# Design review: a minibinder against a bacterial NifU domain

The binder covered a surface formed by the target's N-terminal helices, two cysteine-bearing loops and the start of a later helix. The target was a bacterial NIF system FeS cluster assembly NifU N-terminal domain-containing protein, and the 79-residue binder met it mainly with two helices.

Target sequence: MADLDEIYNTRILELAGAISHTERLEHADARATAHSKLCGSTVTIDLALRDGRVSDYGQSVKACLLGQASASVMAREIVGSTPDELHAVARKMRAMLKDGGPPPAGRWADLATLEPVRNYKARHASTLLVFDAVESALDDIAAGRDAAVAGQ

Starting binder: DELEEKKKELFERLAKGFLSDLREQKKEDPDFKVSDKFIRRQANLLEKVMDKRLKKPTKGIAKILYKILKEEVKKILEQ

Structure prediction before any mutation:
Amino acid sequence: MADLDEIYNTRILELAGAISHTERLEHADARATAHSKLCGSTVTIDLALRDGRVSDYGQSVKACLLGQASASVMAREIVGSTPDELHAVARKMRAMLKDGGPPPAGRWADLATLEPVRNYKARHASTLLVFDAVESALDDIAAGRDAAVAGQ
Amino acid sequence: DELEEKKKELFERLAKGFLSDLREQKKEDPDFKVSDKFIRRQANLLEKVMDKRLKKPTKGIAKILYKILKEEVKKILEQ
């Protein structure tokens, strides 16, 4: 029998319970949805940038408990972050889960509670959905701002 | 009342998320099993998280949560 206590611990439930920014933004620079066909989880996020940093954030999280925990940390830390920082934490999460890499540190350190998920490959995709959605939104903003500059 | 609605919403979101994880585990491993001790611990943790988020004790709700989770887990493991 698999012992699930390593994954579904007090901290994971606390993070999922504390999820924030769950209202839609009225004015967003980009919106992105990440969906796992494997488990049916869906994360939609709204993103606004100002002066090279995230100024506002909204999310709709229909995900497993692990995805809710990831989204909770993202929502807590994303305002004030740069695109480079967000791409870096996404890379660190993928490395931690898939490649045995160290957990994120600093203000992202609560993501370390998800390190045991590395042993449960079926749970990787849902855990990563919020990072996928944020990166997609950042890419759209960069592409749209490039197009706007070119057309003006 | 507003507090009762917040209790329902929080429980449903967390419980559905937890059950969704177990459902996917069962798909990956048809022999997947979950101990009763684990289910009871999760019910206790859910009560603790709900109390903290709602800043009000839920008195005895862990026993109710355990019964609900046990029934739902049984359905997942059987189907």
């Amino acid at each position: 029998m698999a012992d699930l206590d390593e994954i579904y611990n007090t901290r994971i439930l606390e993070l999922a319970g504390a999820i924030s920014h769950t209202e839609r933004l009225e004015h967003a620079d980009a919106r992105a949805t990440a969906h796992s066909k494997l488990c049916g989880s869906t994360v939609t996020i709204d993103l606004a940038l100002r002066d090279g940093r995230v100024s506002d954030y909204g999310q709709s999280v229909k995900a497993c408990l692990l995805g809710q925990a990831s989204a909770s940390v993202m929502a807590r830390e994303i305002v004030g972050s740069t695109p480079d920082e967000l791409h870096a934490v996404a890379r660190k999460m993928r490395a931690m889960l898939k490649d045995g890499g160290p957990p994120p540190a600093g203000r992202w350190a609560d993501l370390a509670t998800l390190e045991p998920v590395r042993n449960y490959k079926a749970r990787h995709a849902s855990t990563l959905l919020v990072f996928d959605a944020v990166e997609s939104a950042l890419d759209d903003i960069a592409a749209g701002r490039d197009a706007a500059v070119a057309g003006q | 009342d507003e507090l009762e609605e917040k209790k329902k919403e929080l429980f449903e979101r967390l419980a559905k998320g937890f059950l969704s994880d177990l459902r996917e585990q069962k798909k990956e491993d048809p022999d997947f099993k979950v101990s009763d001790k684990f289910i009871r611990r999760q019910a206790n943790l859910l009560e603790k998280v709900m109390d903290k988020r709602l800043k009000k004790p839920t008195k005895g709700i862990a026993k109710i949560l355990y019964k609900i989770l046990k029934e739902e887990v049984k359905k997942i493991l059987e189907q």

All structures and effects on binding were computed, not measured, and may be mistaken. Each trial mutated the template, meaning the best binder so far.

## Trial 1

The mutations were F to L at position 38 and K to L at position 52, both in helix 2. F38 lay against target L4, D5 and Y8, while K52 grazed target E14. Predicted binding was much weaker. No reliable complex emerged, so the loss of aromatic packing was only a possible cause.

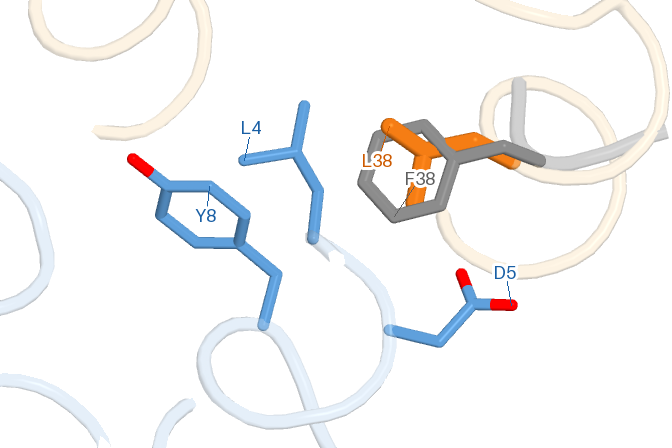
F to L at position 38 (old side chain gray, new orange), with target L4, D5 and Y8 in blue. Throughout, dashed lines are the polar contacts of just the one model drawn; the text goes by what most predictions agree on, which may be fewer bonds.

## Trial 2

Helix 1 received F to L at position 18 and S to M at position 20. F18 touched target L65, and S20 skimmed target C64 and R123. Predicted binding became much stronger, and this design became the template. L18 reached target Y8 as well as L65, while M20 covered target S41, A63 and C64. Broader nonpolar contact from either or both probably helped.

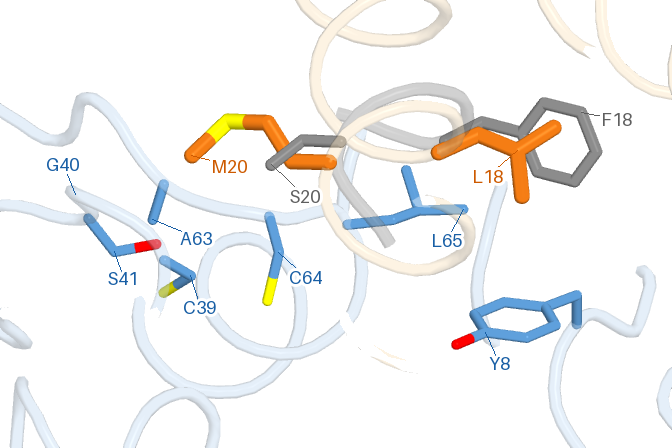
The mutations at positions 18 and 20, with target Y8, S41, A63, C64 and L65.

## Trial 3

This trial combined R to S at position 13, D to W at position 21 and R to K at position 41. R13 hydrogen-bonded to target A16 and Q68, D21 to the backbone of target L65 and L66, and R41 paired with target D5. Predicted binding was far weaker. K41 kept the salt bridge, but S13 hardly reached the target and W21 made only packing contacts. Lost polar anchoring was the likely cost.

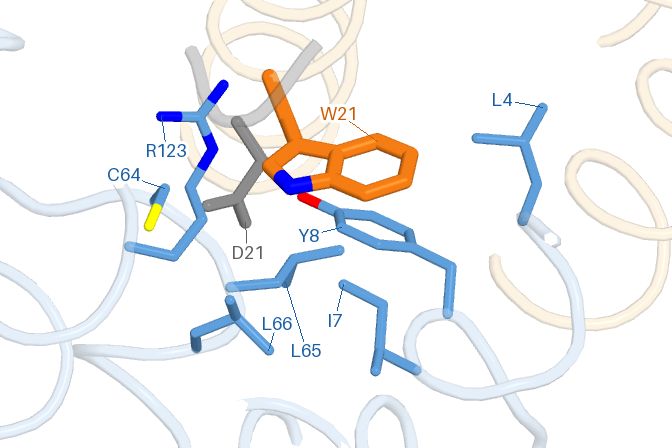
D to W at position 21, with target Y8, L65, L66 and R123.

## Trial 4

E to A at position 28 accompanied Q to N at position 42. E28 rested on target A122, and Q42 hydrogen-bonded to target Y8's backbone. The pair gave weaker predicted binding. Both replacements only brushed the target, apparently too short to span the gap.

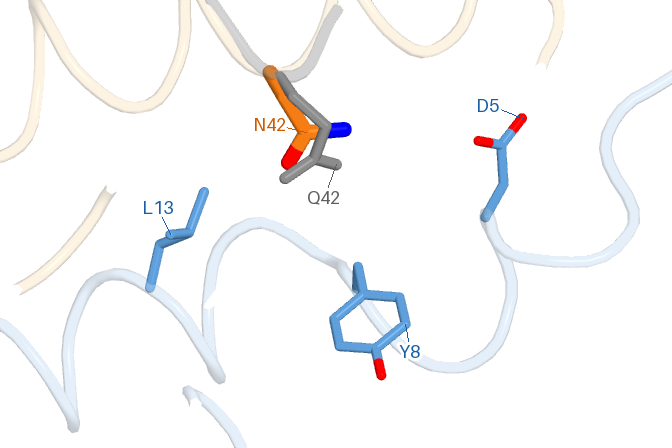
Q to N at position 42, with target D5, Y8 and L13.

## Trial 5

The mutation R to Y was made at positions 13 and 41, where R13 engaged target A16 and Q68, and R41 target D5. Predicted binding came out much weaker. The binder shifted, putting Y13 against target K62 and bonding Y41 to target T10's backbone. Binder G17 lost its backbone bond to target L65, suggesting that the arginines together had helped align the helices.

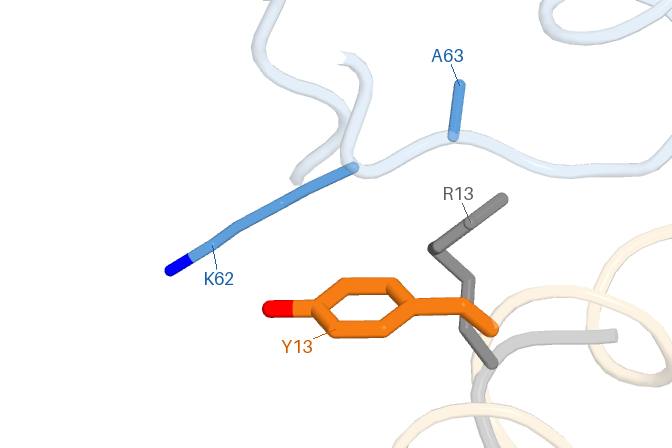
R to Y at position 13 near target K62 and A63, with the old binder overlaid on the new pose.

## Trial 6

The mutations were R to Y at position 13, D to I at position 21 and L to S at position 45. R13 bonded to target A16 and Q68, D21 to target L65, L66 and R123, and L45 touched target N9 and T10. Predicted binding was weaker. Y13 and I21 packed without the former side-chain bonds. New hydrogen bonds, including one from S45 to target T10, may have partly compensated.

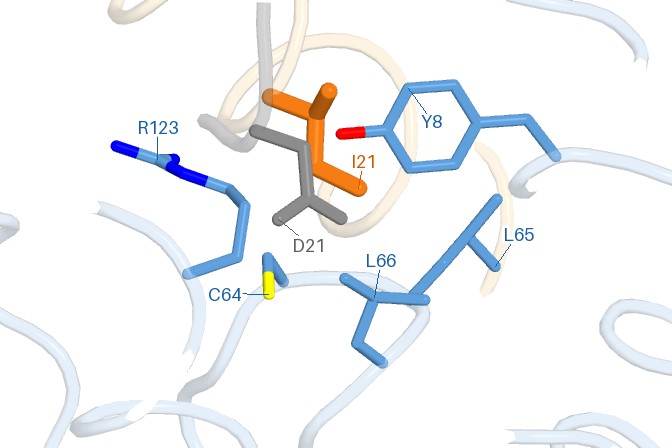
D to I at position 21, with target Y8, C64, L65 and L66.

## Trial 7

D to F at position 21 came with Q to M at position 42. Both old residues bonded to target backbone, D21 at L65 and L66, and Q42 at Y8. Weaker predicted binding followed. Both replacements leaned on target Y8, but packing seemingly could not repay the missing hydrogen bonds and the salt bridge to target R123.

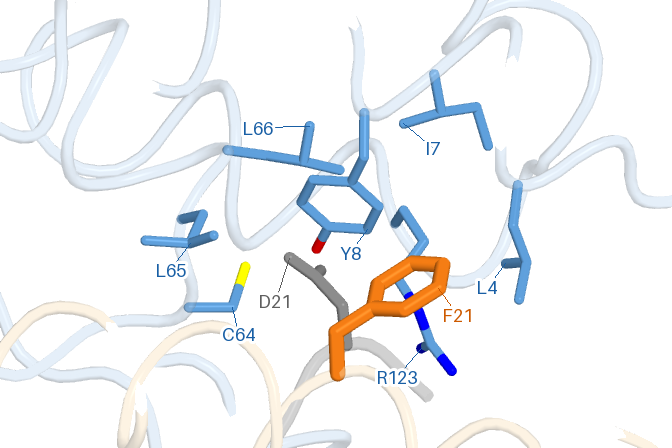
D to F at position 21, with target L4, Y8, L66 and R123.

## Trial 8

This trial made R to V at position 13, L to V at position 45 and V to L at position 49. The old residues respectively met target A16 and Q68, N9 and T10, and L13 and E14. Predicted binding was far weaker. V45 and L49 still packed, whereas V13 kept only its backbone bond to target Q68, making the lost arginine the main suspect.

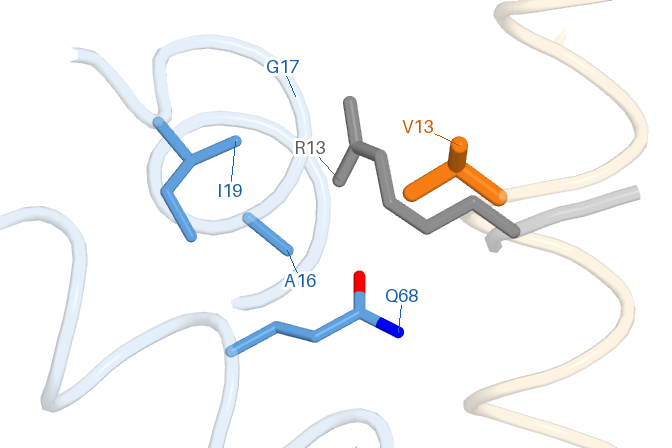
R to V at position 13, with target A16 and Q68.

## Trial 9

R to S at position 13 was paired with R to Y at position 53. R13 bonded to target A16 and Q68, and R53 to target G17's backbone. The result was much weaker predicted binding. S13 held target Q68 but lost A16, while Y53 bonded to target E14's backbone. Serine's short reach plausibly contributed.

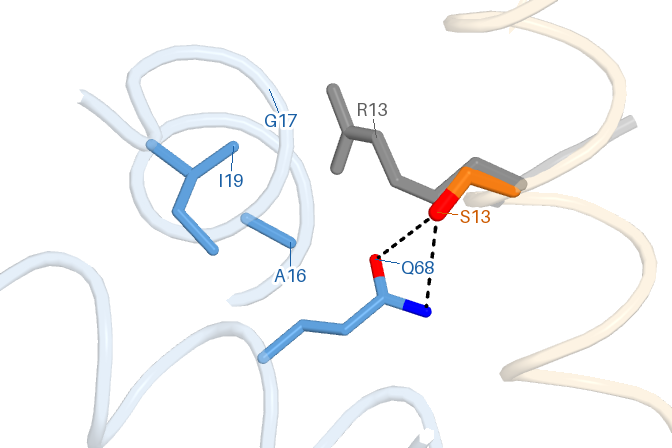
R to S at position 13, with target A16 and Q68.

## Trial 10

The mutations were E to Q at position 24, K to N at position 52 and R to Q at position 53. E24 touched target L38, C39 and R123, K52 paired with target E14, and R53 bonded to target G17. Predicted binding was essentially unchanged, and the template stayed. Q24 and Q53 retained some packing, and N52 left the surface, so the lost salt bridge and hydrogen bond appeared dispensable.

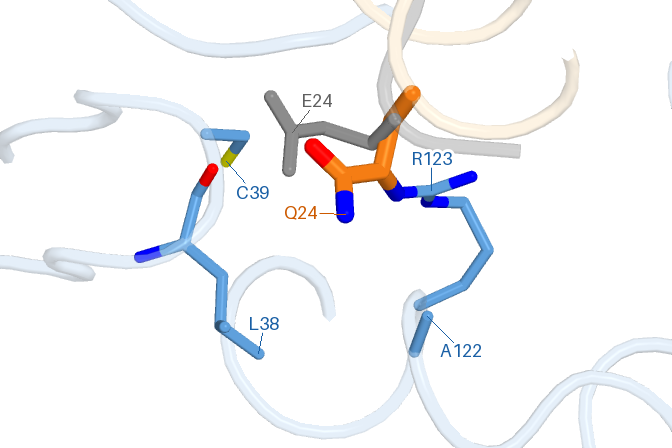
E to Q at position 24, with target L38, C39 and R123.

## Trial 11

K to R at position 33 joined F to I at position 38 and R to K at position 53. K33, in a loop, grazed target L4; F38 covered target L4, D5 and Y8; R53 met target G17 and A18. Predicted binding was much weaker. R33 reached target M1, but I38 kept only target L4, and K53 only target G17. As in trial 1, removing the ring probably hurt.

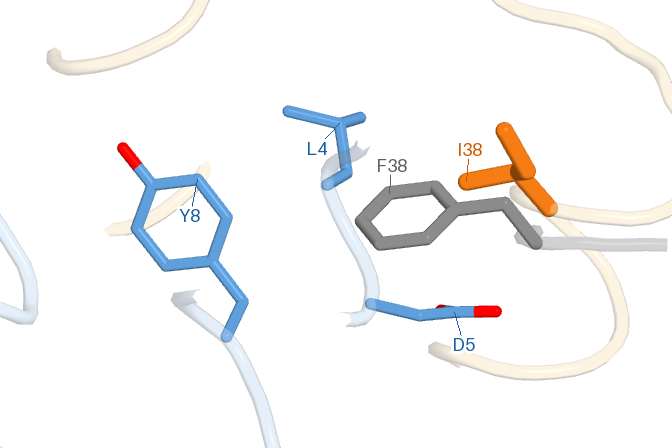
F to I at position 38, with target L4, D5 and Y8.

## Trial 12

The mutations were L to F at position 18 and D to E at position 21. L18 touched target Y8 and L65, and D21 bonded to target L65, L66 and R123. Predicted binding proved far weaker. E21 kept the salt bridge but lost both bonds to the loop backbone, and F18 lost target Y8. Charge alone seemed insufficient, although the reversal at position 18 could also have been responsible.

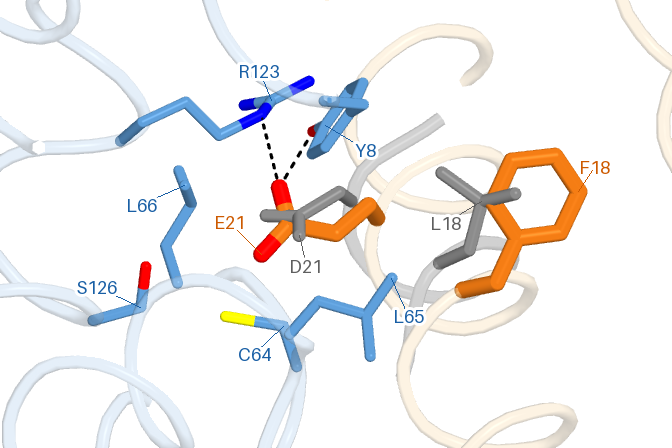
The mutations at positions 18 and 21, with target Y8, L65, L66 and R123.

## Trial 13

Q to L at position 25 accompanied L to I at position 45. Q25 hydrogen-bonded to target Y8 and touched R123, while L45 lay on target N9 and T10. Predicted binding was stronger, and both mutations entered the template. L25 settled against target Y120 and R123, and I45 against target T10 and L13. Better nonpolar fit probably outweighed the lost bond.

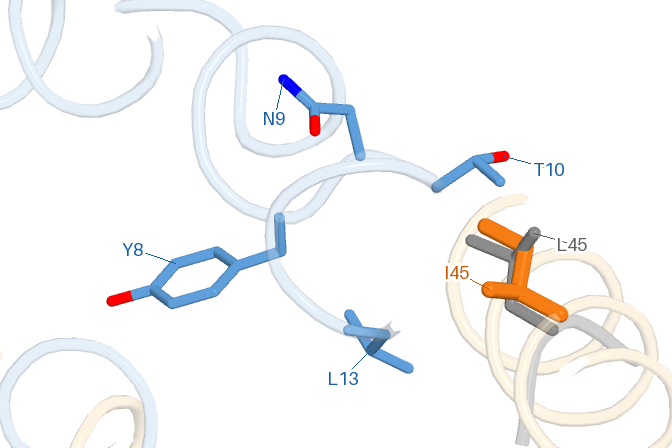
L to I at position 45, with target N9, T10 and L13.

## Trial 14

This trial made G to S at position 17 and M to S at position 20. Binder G17 shared a backbone hydrogen bond with target L65, and M20 covered target S41, A63 and C64. Predicted binding turned weaker. S17 traded that bond for one to target Q68, and S20 had no lasting contact. Either crowding at position 17 or lost methionine packing could have explained it.

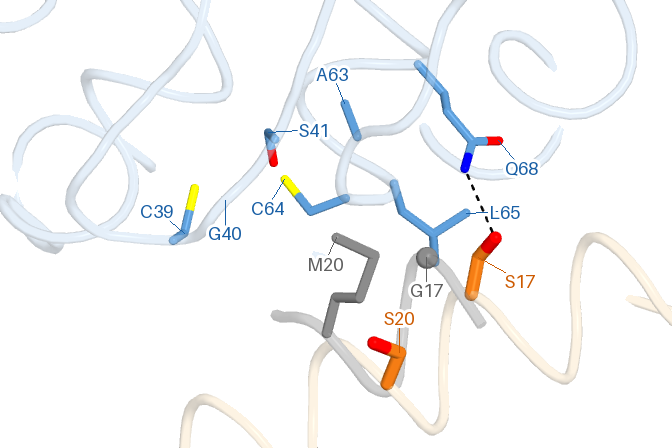
The mutations at positions 17 and 20, with target S41, A63, C64, L65 and Q68.

## Trial 15

The mutations were L to F at position 25, E to D at position 28 and F to V at position 38. L25 touched target Y120 and R123, E28 target A122, and F38 target L4, D5 and Y8. Much weaker predicted binding resulted. F25 added target I7 and Y8, but D28 scarcely reached target A122 and V38 kept only target L4. The two shortened side chains likely dominated.

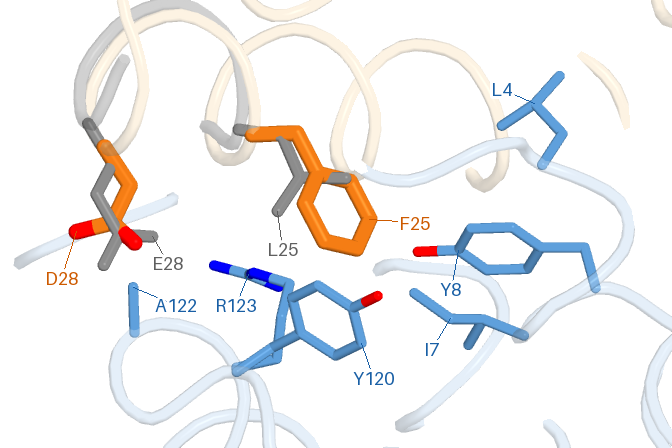
The mutations at positions 25 and 28, with target Y8, Y120, A122 and R123.

## Trial 16

L to Y at position 3 came with K to E at position 33 and R to E at position 53. L3 had no stable contact, K33 grazed target L4, and R53 bonded to target G17. Predicted binding was stronger, making this the template. Y3 and E33 gained no contacts, and E53 lay on target G17 and A18 without the bond. The contacts did not explain the gain.

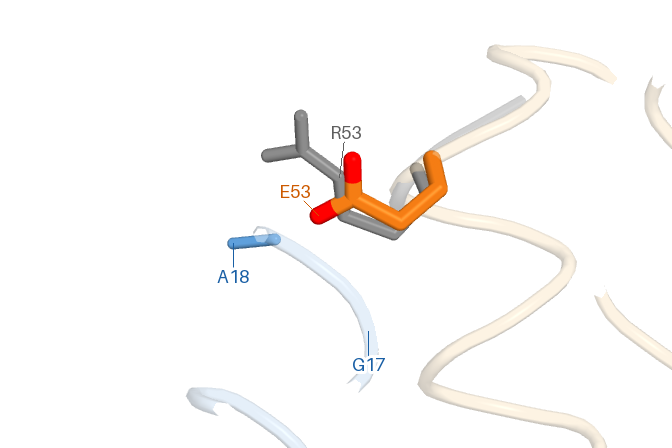
R to E at position 53, with target G17 and A18.

## Trial 17

R to H at position 13 was combined with Q to W at position 42. R13 bonded to target A16 and Q68, and Q42 to target Y8's backbone. Predicted binding was far weaker. H13 preserved the arginine's contacts, while W42 packed against target Y8, L13 and L65 without a hydrogen bond. That pointed toward the bulky tryptophan without clearing the histidine.

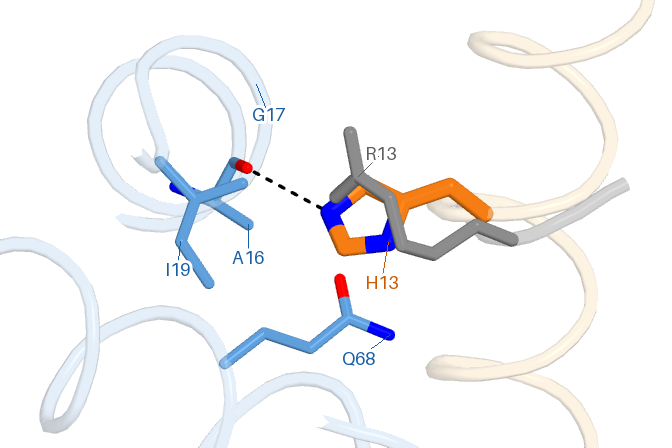
R to H at position 13, with target A16 and Q68.

## Trial 18

The mutations were G to W at position 17, D to L at position 21 and E to F at position 53. Binder G17 and D21 bonded to the target's L65 loop, and E53 touched target G17 and A18. Predicted binding became much weaker. All three replacements packed, but the loop bonds vanished, as did R13's hydrogen bonds. W17 probably wedged the helix away.

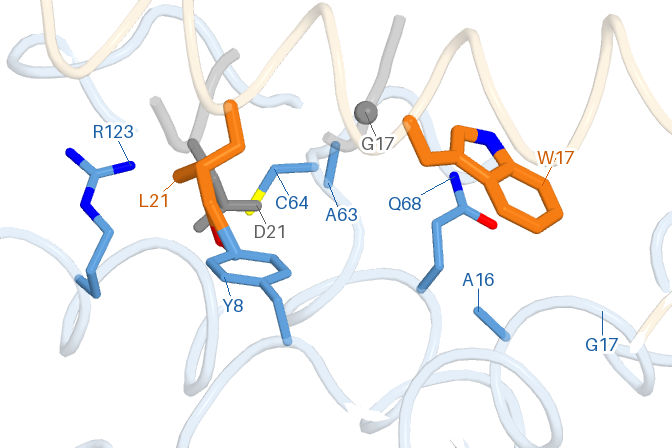
The mutations at positions 17 and 21, with target Y8, A16, C64, Q68 and R123.

## Trial 19

D to M at position 21 joined I to N at position 45 and L to F at position 46. D21 bonded to target Y8, L65, L66 and R123, I45 touched target T10 and L13, and L46 target L13. Predicted binding was much weaker. M21 retained only packing against target Y8, and N45 and F46 against target L13. Losing the aspartate's network was the likeliest cause.

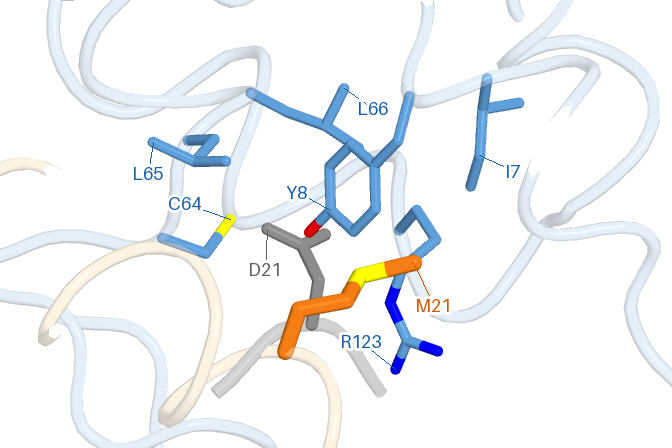
D to M at position 21, with target Y8, L65, L66 and R123.

## What the predictions favored

The best design came from trial 16 and also carried the mutations of trials 2 and 13. Its predicted binding was much stronger than the starting binder's, with a confidently modelled interface.

Final binder: DEYEEKKKELFERLAKGLLMDLRELKKEDPDFEVSDKFIRRQANILEKVMDKELKKPTKGIAKILYKILKEEVKKILEQ

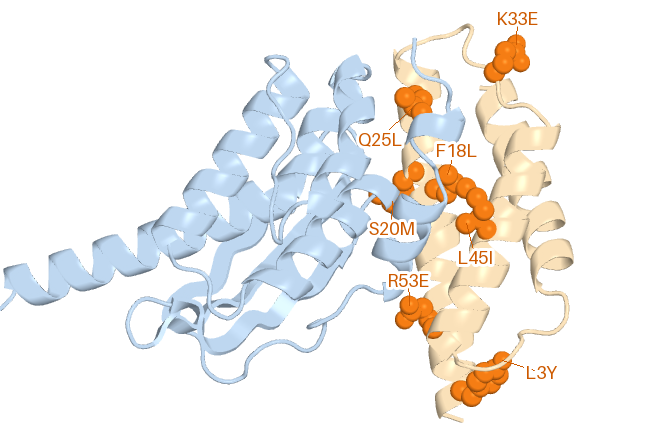
The final complex, with the target pale blue, the binder pale orange and side chains changed from the start as orange spheres.

Mutations always came in groups, so preferences at single positions remained inferences. On helix 1, the predictions favored precise polar anchors: R13 reaching target A16 and Q68, glycine at position 17 allowing close approach to target L65, and the short carboxylate of D21 linking that loop's backbone with target R123. Around them, they favored nonpolar L18, M20 and L25.

On helix 2, they favored aromatic F38 over target L4, D5 and Y8, a glutamine at position 42 long enough to bond to target Y8's backbone, and aliphatic residues at positions 45, 46 and 49 around target L13. Positions 24, 52 and 53 appeared more tolerant. The changes to avoid were enlarging position 17, removing the ring at position 38, and replacing R13, D21 or Q42, even in exchange for more packing.